# Side-chain substitutions in a minibinder against a ribosomal-protein-alanine N-acetyltransferase

Target, the Bacillaceae enzyme or possibly one domain of it: MIGIFQQLPTLETERLRLRKVTKNDVKDIFEYASIPEISKYTPWDYHENMGKTKELVNLLIKNYQTDCESDWAIELKLEKKVIGLCGFVRWHKHHGRIELAYSLSPEYWGKGIMTEAVTEVIDFGFKKMKLNRIGAKTMPENTGSVKLLEKVGMKQEGHLRDYWMVNGKLEDVLLYSILKGEWELKLSR

Starting binder, 66 residues: MSPEARRLLYQFLYISEGVEMKADMLRLLERILPKVPEEDRAEVEEDMRSAIRSAVSYAIRMGKKV

The site on the target spans helical residues (Leu59, Leu60, Asn63, Thr66, Lys93, His94), strand residues (Asp71, Glu99, Ala101, Trp164) and loops (Pro43, Trp44, Cys68, Glu69, and Phe88 through His92). The binder meets it with helices 1 and 3.

Every structure and binding outcome here comes from computation, with no experimental measurement behind it. Each mutant carries one substitution in the binder and is compared with the template, the best design up to that point.

## The C-terminal end of helix 3

R61E reverses the charge of binder Arg61, which lies against target Leu59 and Val89 and forms a salt bridge with Asp71. Due to this substitution, the predicted interaction is severely undermined. The mutant cannot be placed on the target with confidence, so its contacts are unknown. A carboxylate facing Asp71 would presumably turn attraction into repulsion. Arg61 stays.

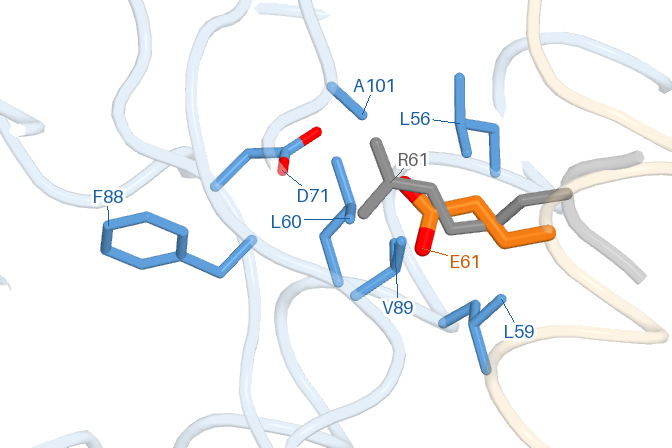
R61E near target Leu59, Asp71 and Val89, with the old side chain gray, the new one orange and target residues blue. Here and below, any dashes link polar atoms that lie close in one sampled model; the discussion ignores those that don't recur across predictions.

M62D replaces binder Met62, which rests on target Pro43 and Trp164. If this substitution were made, binding would probably be compromised. The aspartate only grazes target Trp44. A short, charged side chain is likely a poor partner for the two nonpolar rings that methionine reaches, and the template is unchanged.

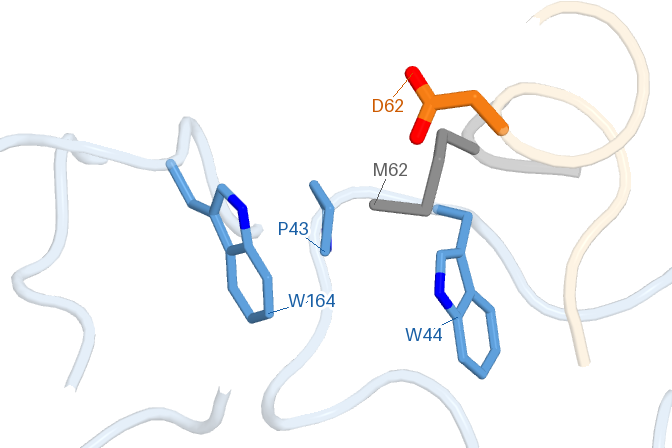
M62D beside target Pro43, Trp44 and Trp164.

Y58L removes the ring of binder Tyr58, which sits against target Val89 and Arg90. If tested, this mutant should come out behind the template. Leucine touches the same residues, although binder Ser54 loses a hydrogen bond to the backbone of target Trp91. A broad aromatic face may cover the valine and arginine better than a branched chain does. Tyr58 is kept.

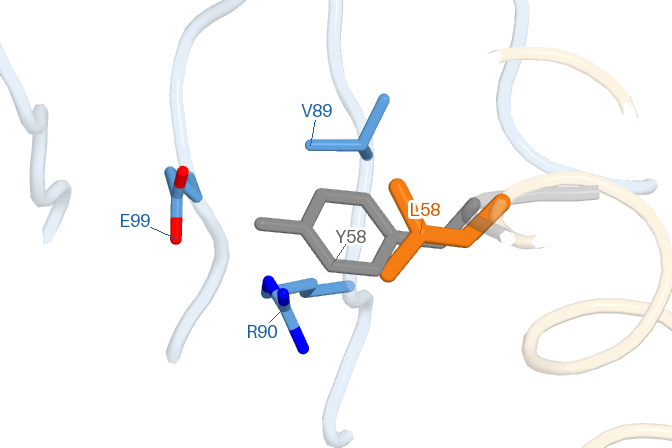
Y58L with target Val89, Arg90 and Glu99.

## Helix 1, helix 2 and the loop between them

M21K alters binder Met21, a loop residue with no persistent target contact. Due to this substitution, the modelled interaction is reinforced. The lysine makes no lasting contact either, so the interface does not explain the gain. A charged residue may simply suit this loop better than a hydrophobic one. This mutant becomes the template.

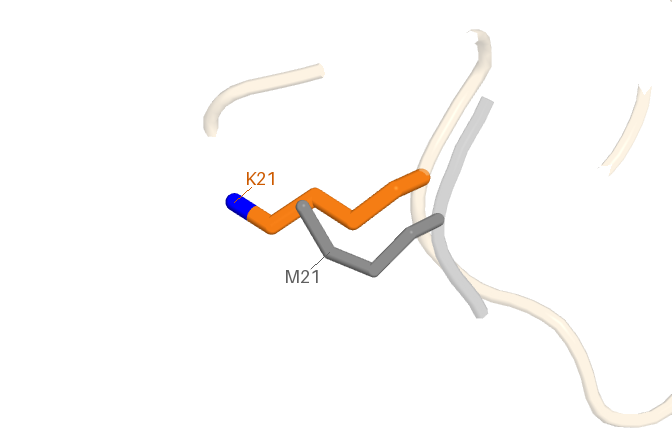
M21K, with no target residue close enough to draw.

Y10F removes the hydroxyl from binder Tyr10, which leans on target His94 from helix 1. If this substitution were made, binding would probably be about the same. Phenylalanine keeps the contact, suggesting that the hydroxyl contributes little. A salt bridge also appears between binder Glu17 and target Arg97, without evident benefit. The template retains tyrosine.

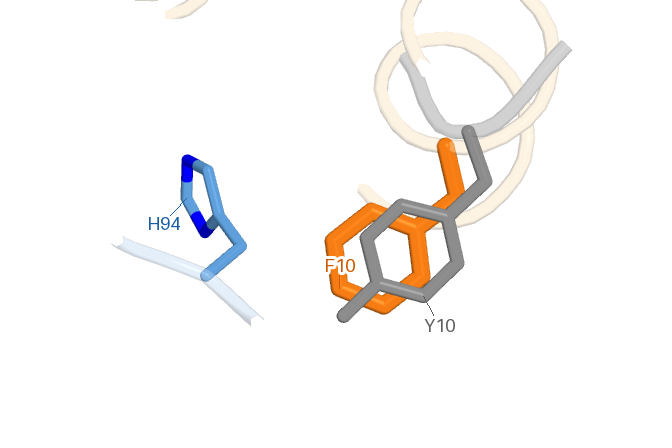
Y10F next to target His94.

D24E lengthens binder Asp24, in helix 2, which has no regular partner on the target. If tested, this mutant should come out roughly level with the template. Glutamate also stays clear of the target and preserves the charge, which may be why little changes. Elsewhere, binder Glu17 pairs with target Arg90. The substitution is not carried forward.

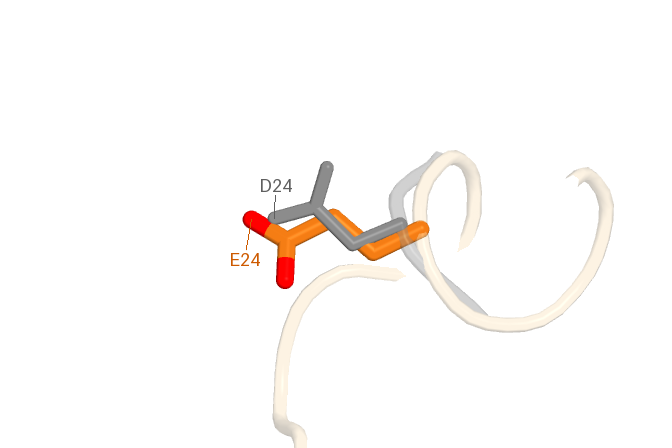
D24E, with no target residue within drawing range.

S16L puts a hydrophobic side chain in place of binder Ser16, a helix 1 residue without stable target contact. Due to this substitution, the predicted interaction is strengthened. Leucine does not engage the target, but neighboring Glu17 gains a salt bridge to target Arg90. That bridge also forms in D24E with no gain, so it is an incomplete explanation. Leucine favors helices more than serine does and may steady helix 1. The template now carries M21K+S16L.

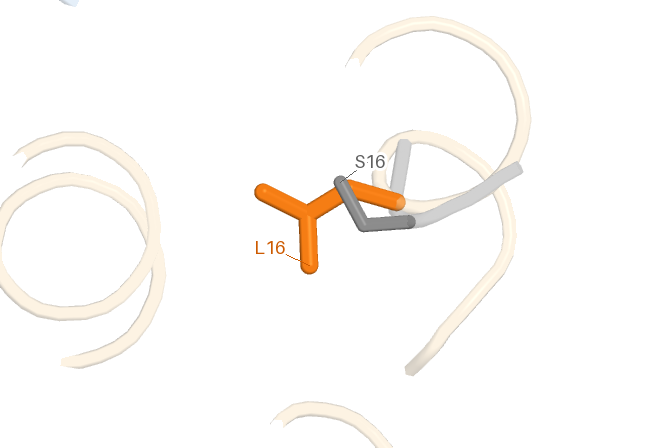
S16L, with no target residue near enough to show.

## Aromatic contacts on helices 3 and 1

Y58E puts an acid where binder Tyr58 covers target Val89 and Arg90. If this substitution were made, binding would probably be badly compromised. Glutamate still lies along Arg90 and forms a salt bridge with it, but leaves Val89. The new charge pair apparently cannot replace the lost packing, and nearby target Glu99 may repel it. Together with Y58L, this points to a need for the ring, and Tyr58 stays.

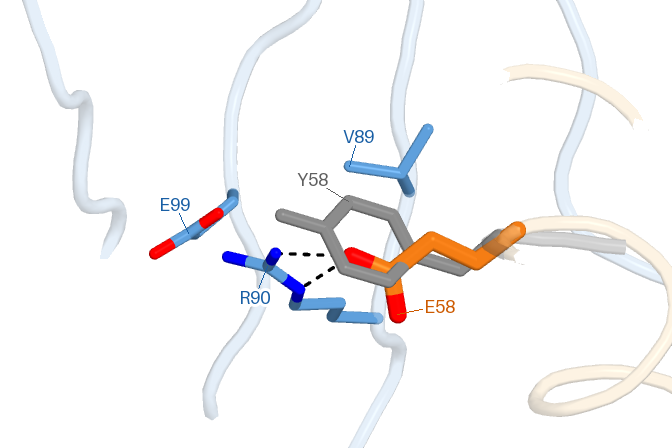
Y58E near target Val89, Arg90 and Glu99.

Y10F is now made in the template containing Leu16, where binder Tyr10 still rests on target His94. If tested, this mutant should come out about even with the template. Phenylalanine again preserves the contact, so the hydroxyl looks dispensable in both backgrounds. The template is unchanged.

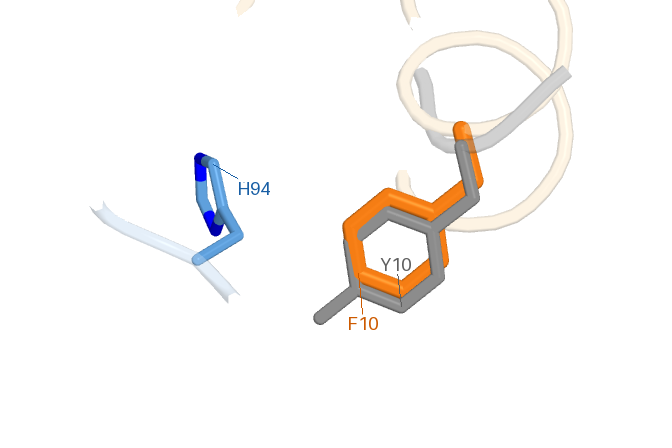
Y10F against target His94 in the Leu16 background.

## Along the binding face of helix 3

R61V shortens binder Arg61, which spans target Leu59 and Val89 and pairs with Asp71. Due to this substitution, the computed interaction is undermined. Valine only brushes target Trp44, Leu59 and Val89, and the salt bridge is gone. Arginine seems to supply both a long stem for packing and a positive tip. Valine lacks both, though it avoids the repulsion suspected for glutamate. Arg61 is retained.

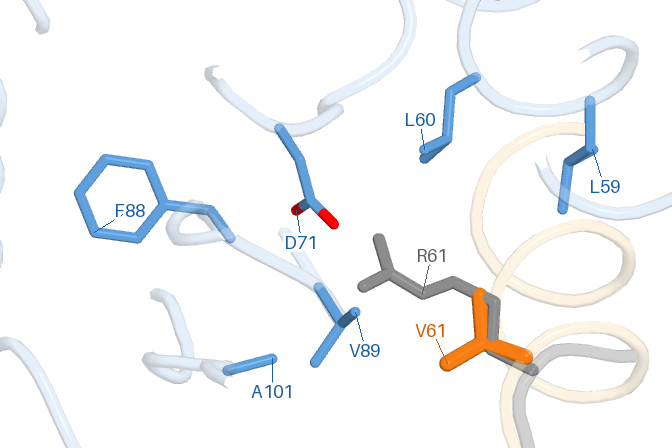
R61V among target Leu59, Asp71, Phe88 and Val89.

S54K enlarges binder Ser54, which hydrogen-bonds to target Glu69. If this substitution were made, binding would probably be severely compromised. No reliable bound arrangement emerges for the mutant. Although lysine could in principle pair with Glu69, the likely problem is too little room for its long side chain. The template keeps serine.

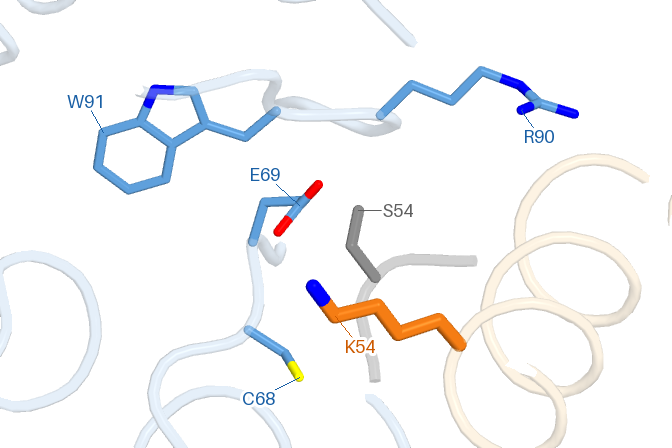
S54K near target Cys68, Glu69, Arg90 and Trp91.

S54T adds a methyl group to the same serine, the partner of target Glu69. If tested, this mutant should come out behind the template. Threonine keeps the hydrogen bond, so the listed partner alone does not account for the loss. Crowding would fit both this result and the larger loss with lysine, and threonine's branching is also less suited to a helix. Ser54 stays.

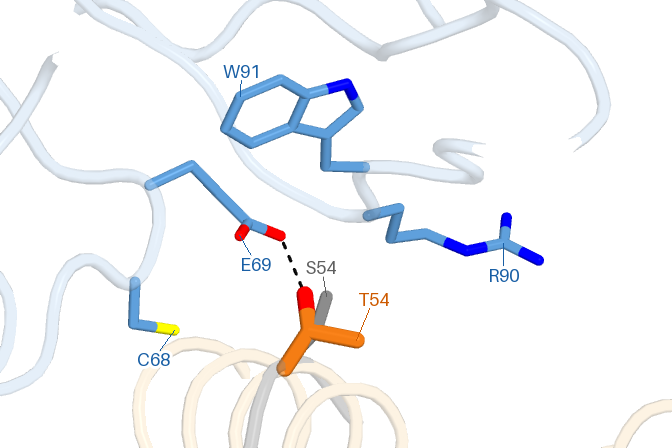
S54T beside target Cys68, Glu69, Arg90 and Trp91.

S57A removes the hydroxyl through which binder Ser57 hydrogen-bonds to target Asn63. Due to this substitution, the predicted interaction is weakened. Alanine makes only glancing contact with target Leu59, Asn63 and Cys68. Its methyl group probably offers too little to make up for the hydrogen bond, and serine is kept.

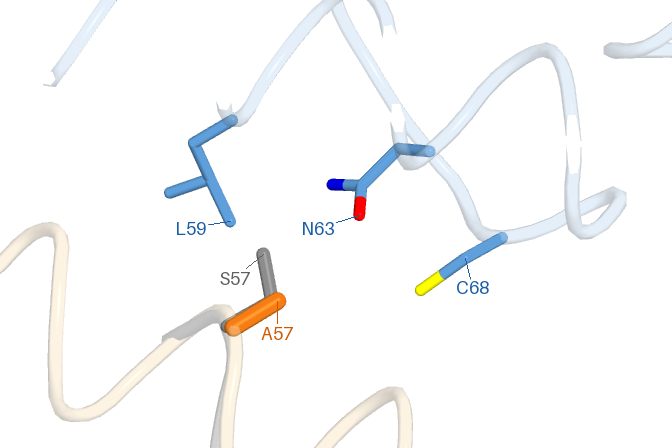
S57A with target Leu59, Asn63 and Cys68.

## The helix 3 exit and the His94 contact

G63E adds a side chain to binder Gly63, which lightly touches target Trp44 from the loop after helix 3. If this substitution were made, binding would probably be greatly compromised. Glutamate finds no steady partner, and other contacts shift. Binder Met62 trades target Pro43 for Trp44, binder Arg61 gains a hydrogen bond to the backbone of target Phe88, and binder Glu17 loses its bridge to target Arg90. Glycine can adopt backbone angles that other residues resist, so replacing it may distort the helix end. Gly63 stays.

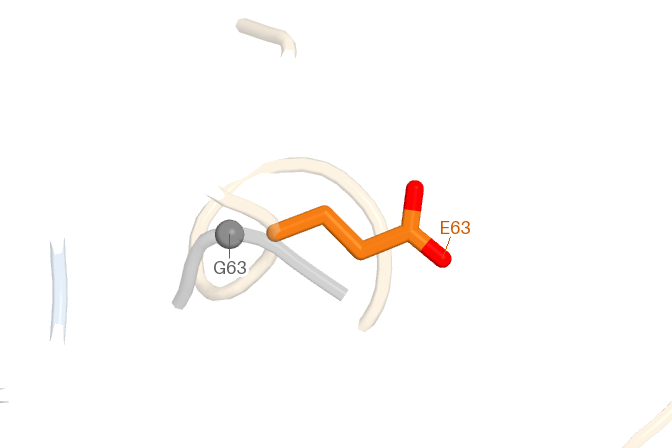
G63E, with no target residue close enough to draw.

M62Y places an aromatic ring where binder Met62 contacts target Pro43 and Trp164. If tested, this mutant should come out behind the template. Tyrosine settles on target Trp44 instead. Aspartate also loses the two original partners, which suggests that reaching them takes a slender, flexible, nonpolar chain. Met62 is retained.

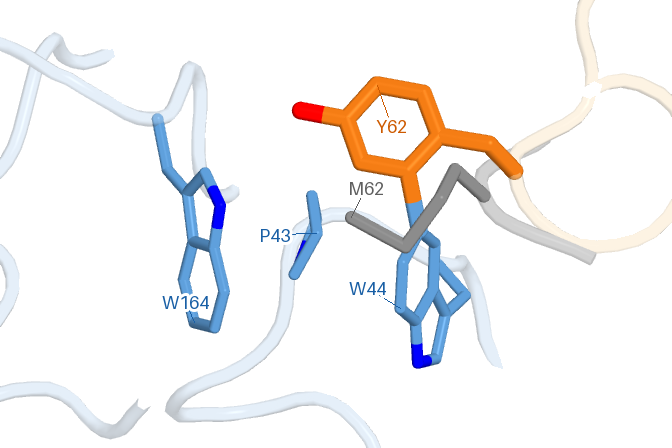
M62Y near target Pro43, Trp44 and Trp164.

L13F enlarges binder Leu13, which sits against target His94 in helix 1. Due to this substitution, the modelled interaction is essentially undisturbed. Phenylalanine maintains the contact, so this position appears to accept either nonpolar shape. The template keeps leucine.

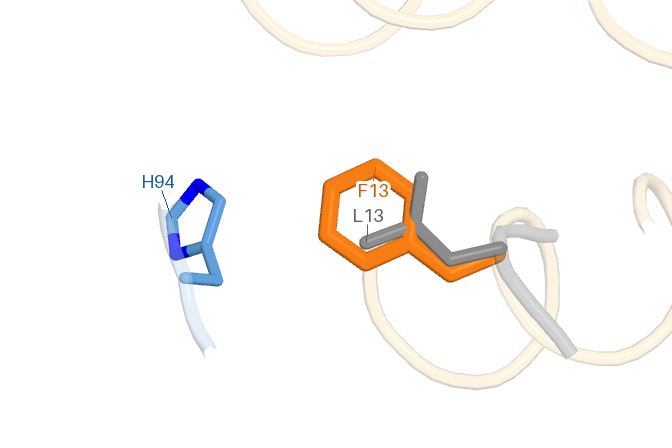
L13F next to target His94.

## The resulting design

The best design overall is M21K+S16L: MSPEARRLLYQFLYILEGVEKKADMLRLLERILPKVPEEDRAEVEEDMRSAIRSAVSYAIRMGKKV

It is predicted to bind far better than the starting binder, and its interface is modelled with confidence. Neither substituted residue makes steady contact with the target.

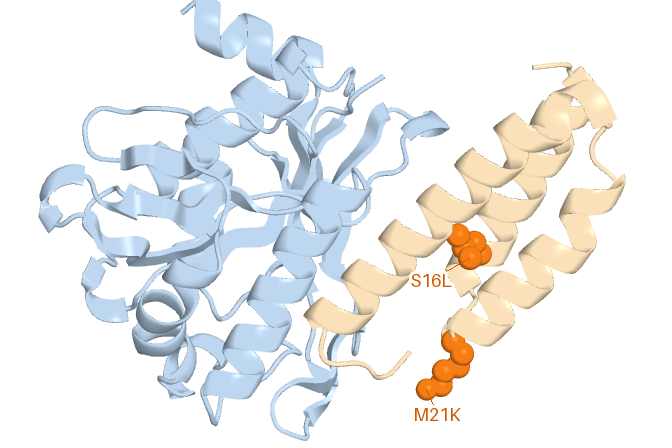
The whole final complex, with the target pale blue, the binder pale orange and the side chains that differ from the start as orange spheres.

## What this target wants from a binder

The predictions favor an interface carried by helix 3. Binder position 61 calls for a long, positive side chain that crosses target Leu59 and Val89 and pairs with Asp71. Position 58 prefers an aromatic ring over target Val89 and Arg90, and position 62 a flexible hydrophobic chain against target Pro43 and Trp164. Small serines suit positions 54 and 57, bonding to target Glu69 and Asn63, and glycine suits position 63.

Helix 1 appears more tolerant around target His94, accepting tyrosine or phenylalanine at position 10 and leucine or phenylalanine at 13. Binder Leu9 and Asp47 also meet His94, while binder Glu17, Ser50, Arg53 and Ile60 engage target Arg90, Lys93, Thr66 and Leu59, respectively. These six positions are not varied, so their importance is unknown. Away from direct contact, the predictions favor leucine at 16 and lysine at 21.

They disfavor acids at binder positions 58, 61, 62 and 63, added bulk at 54, loss of the hydroxyl at 57, smaller aliphatic replacements at 58 and 61, and tyrosine at 62.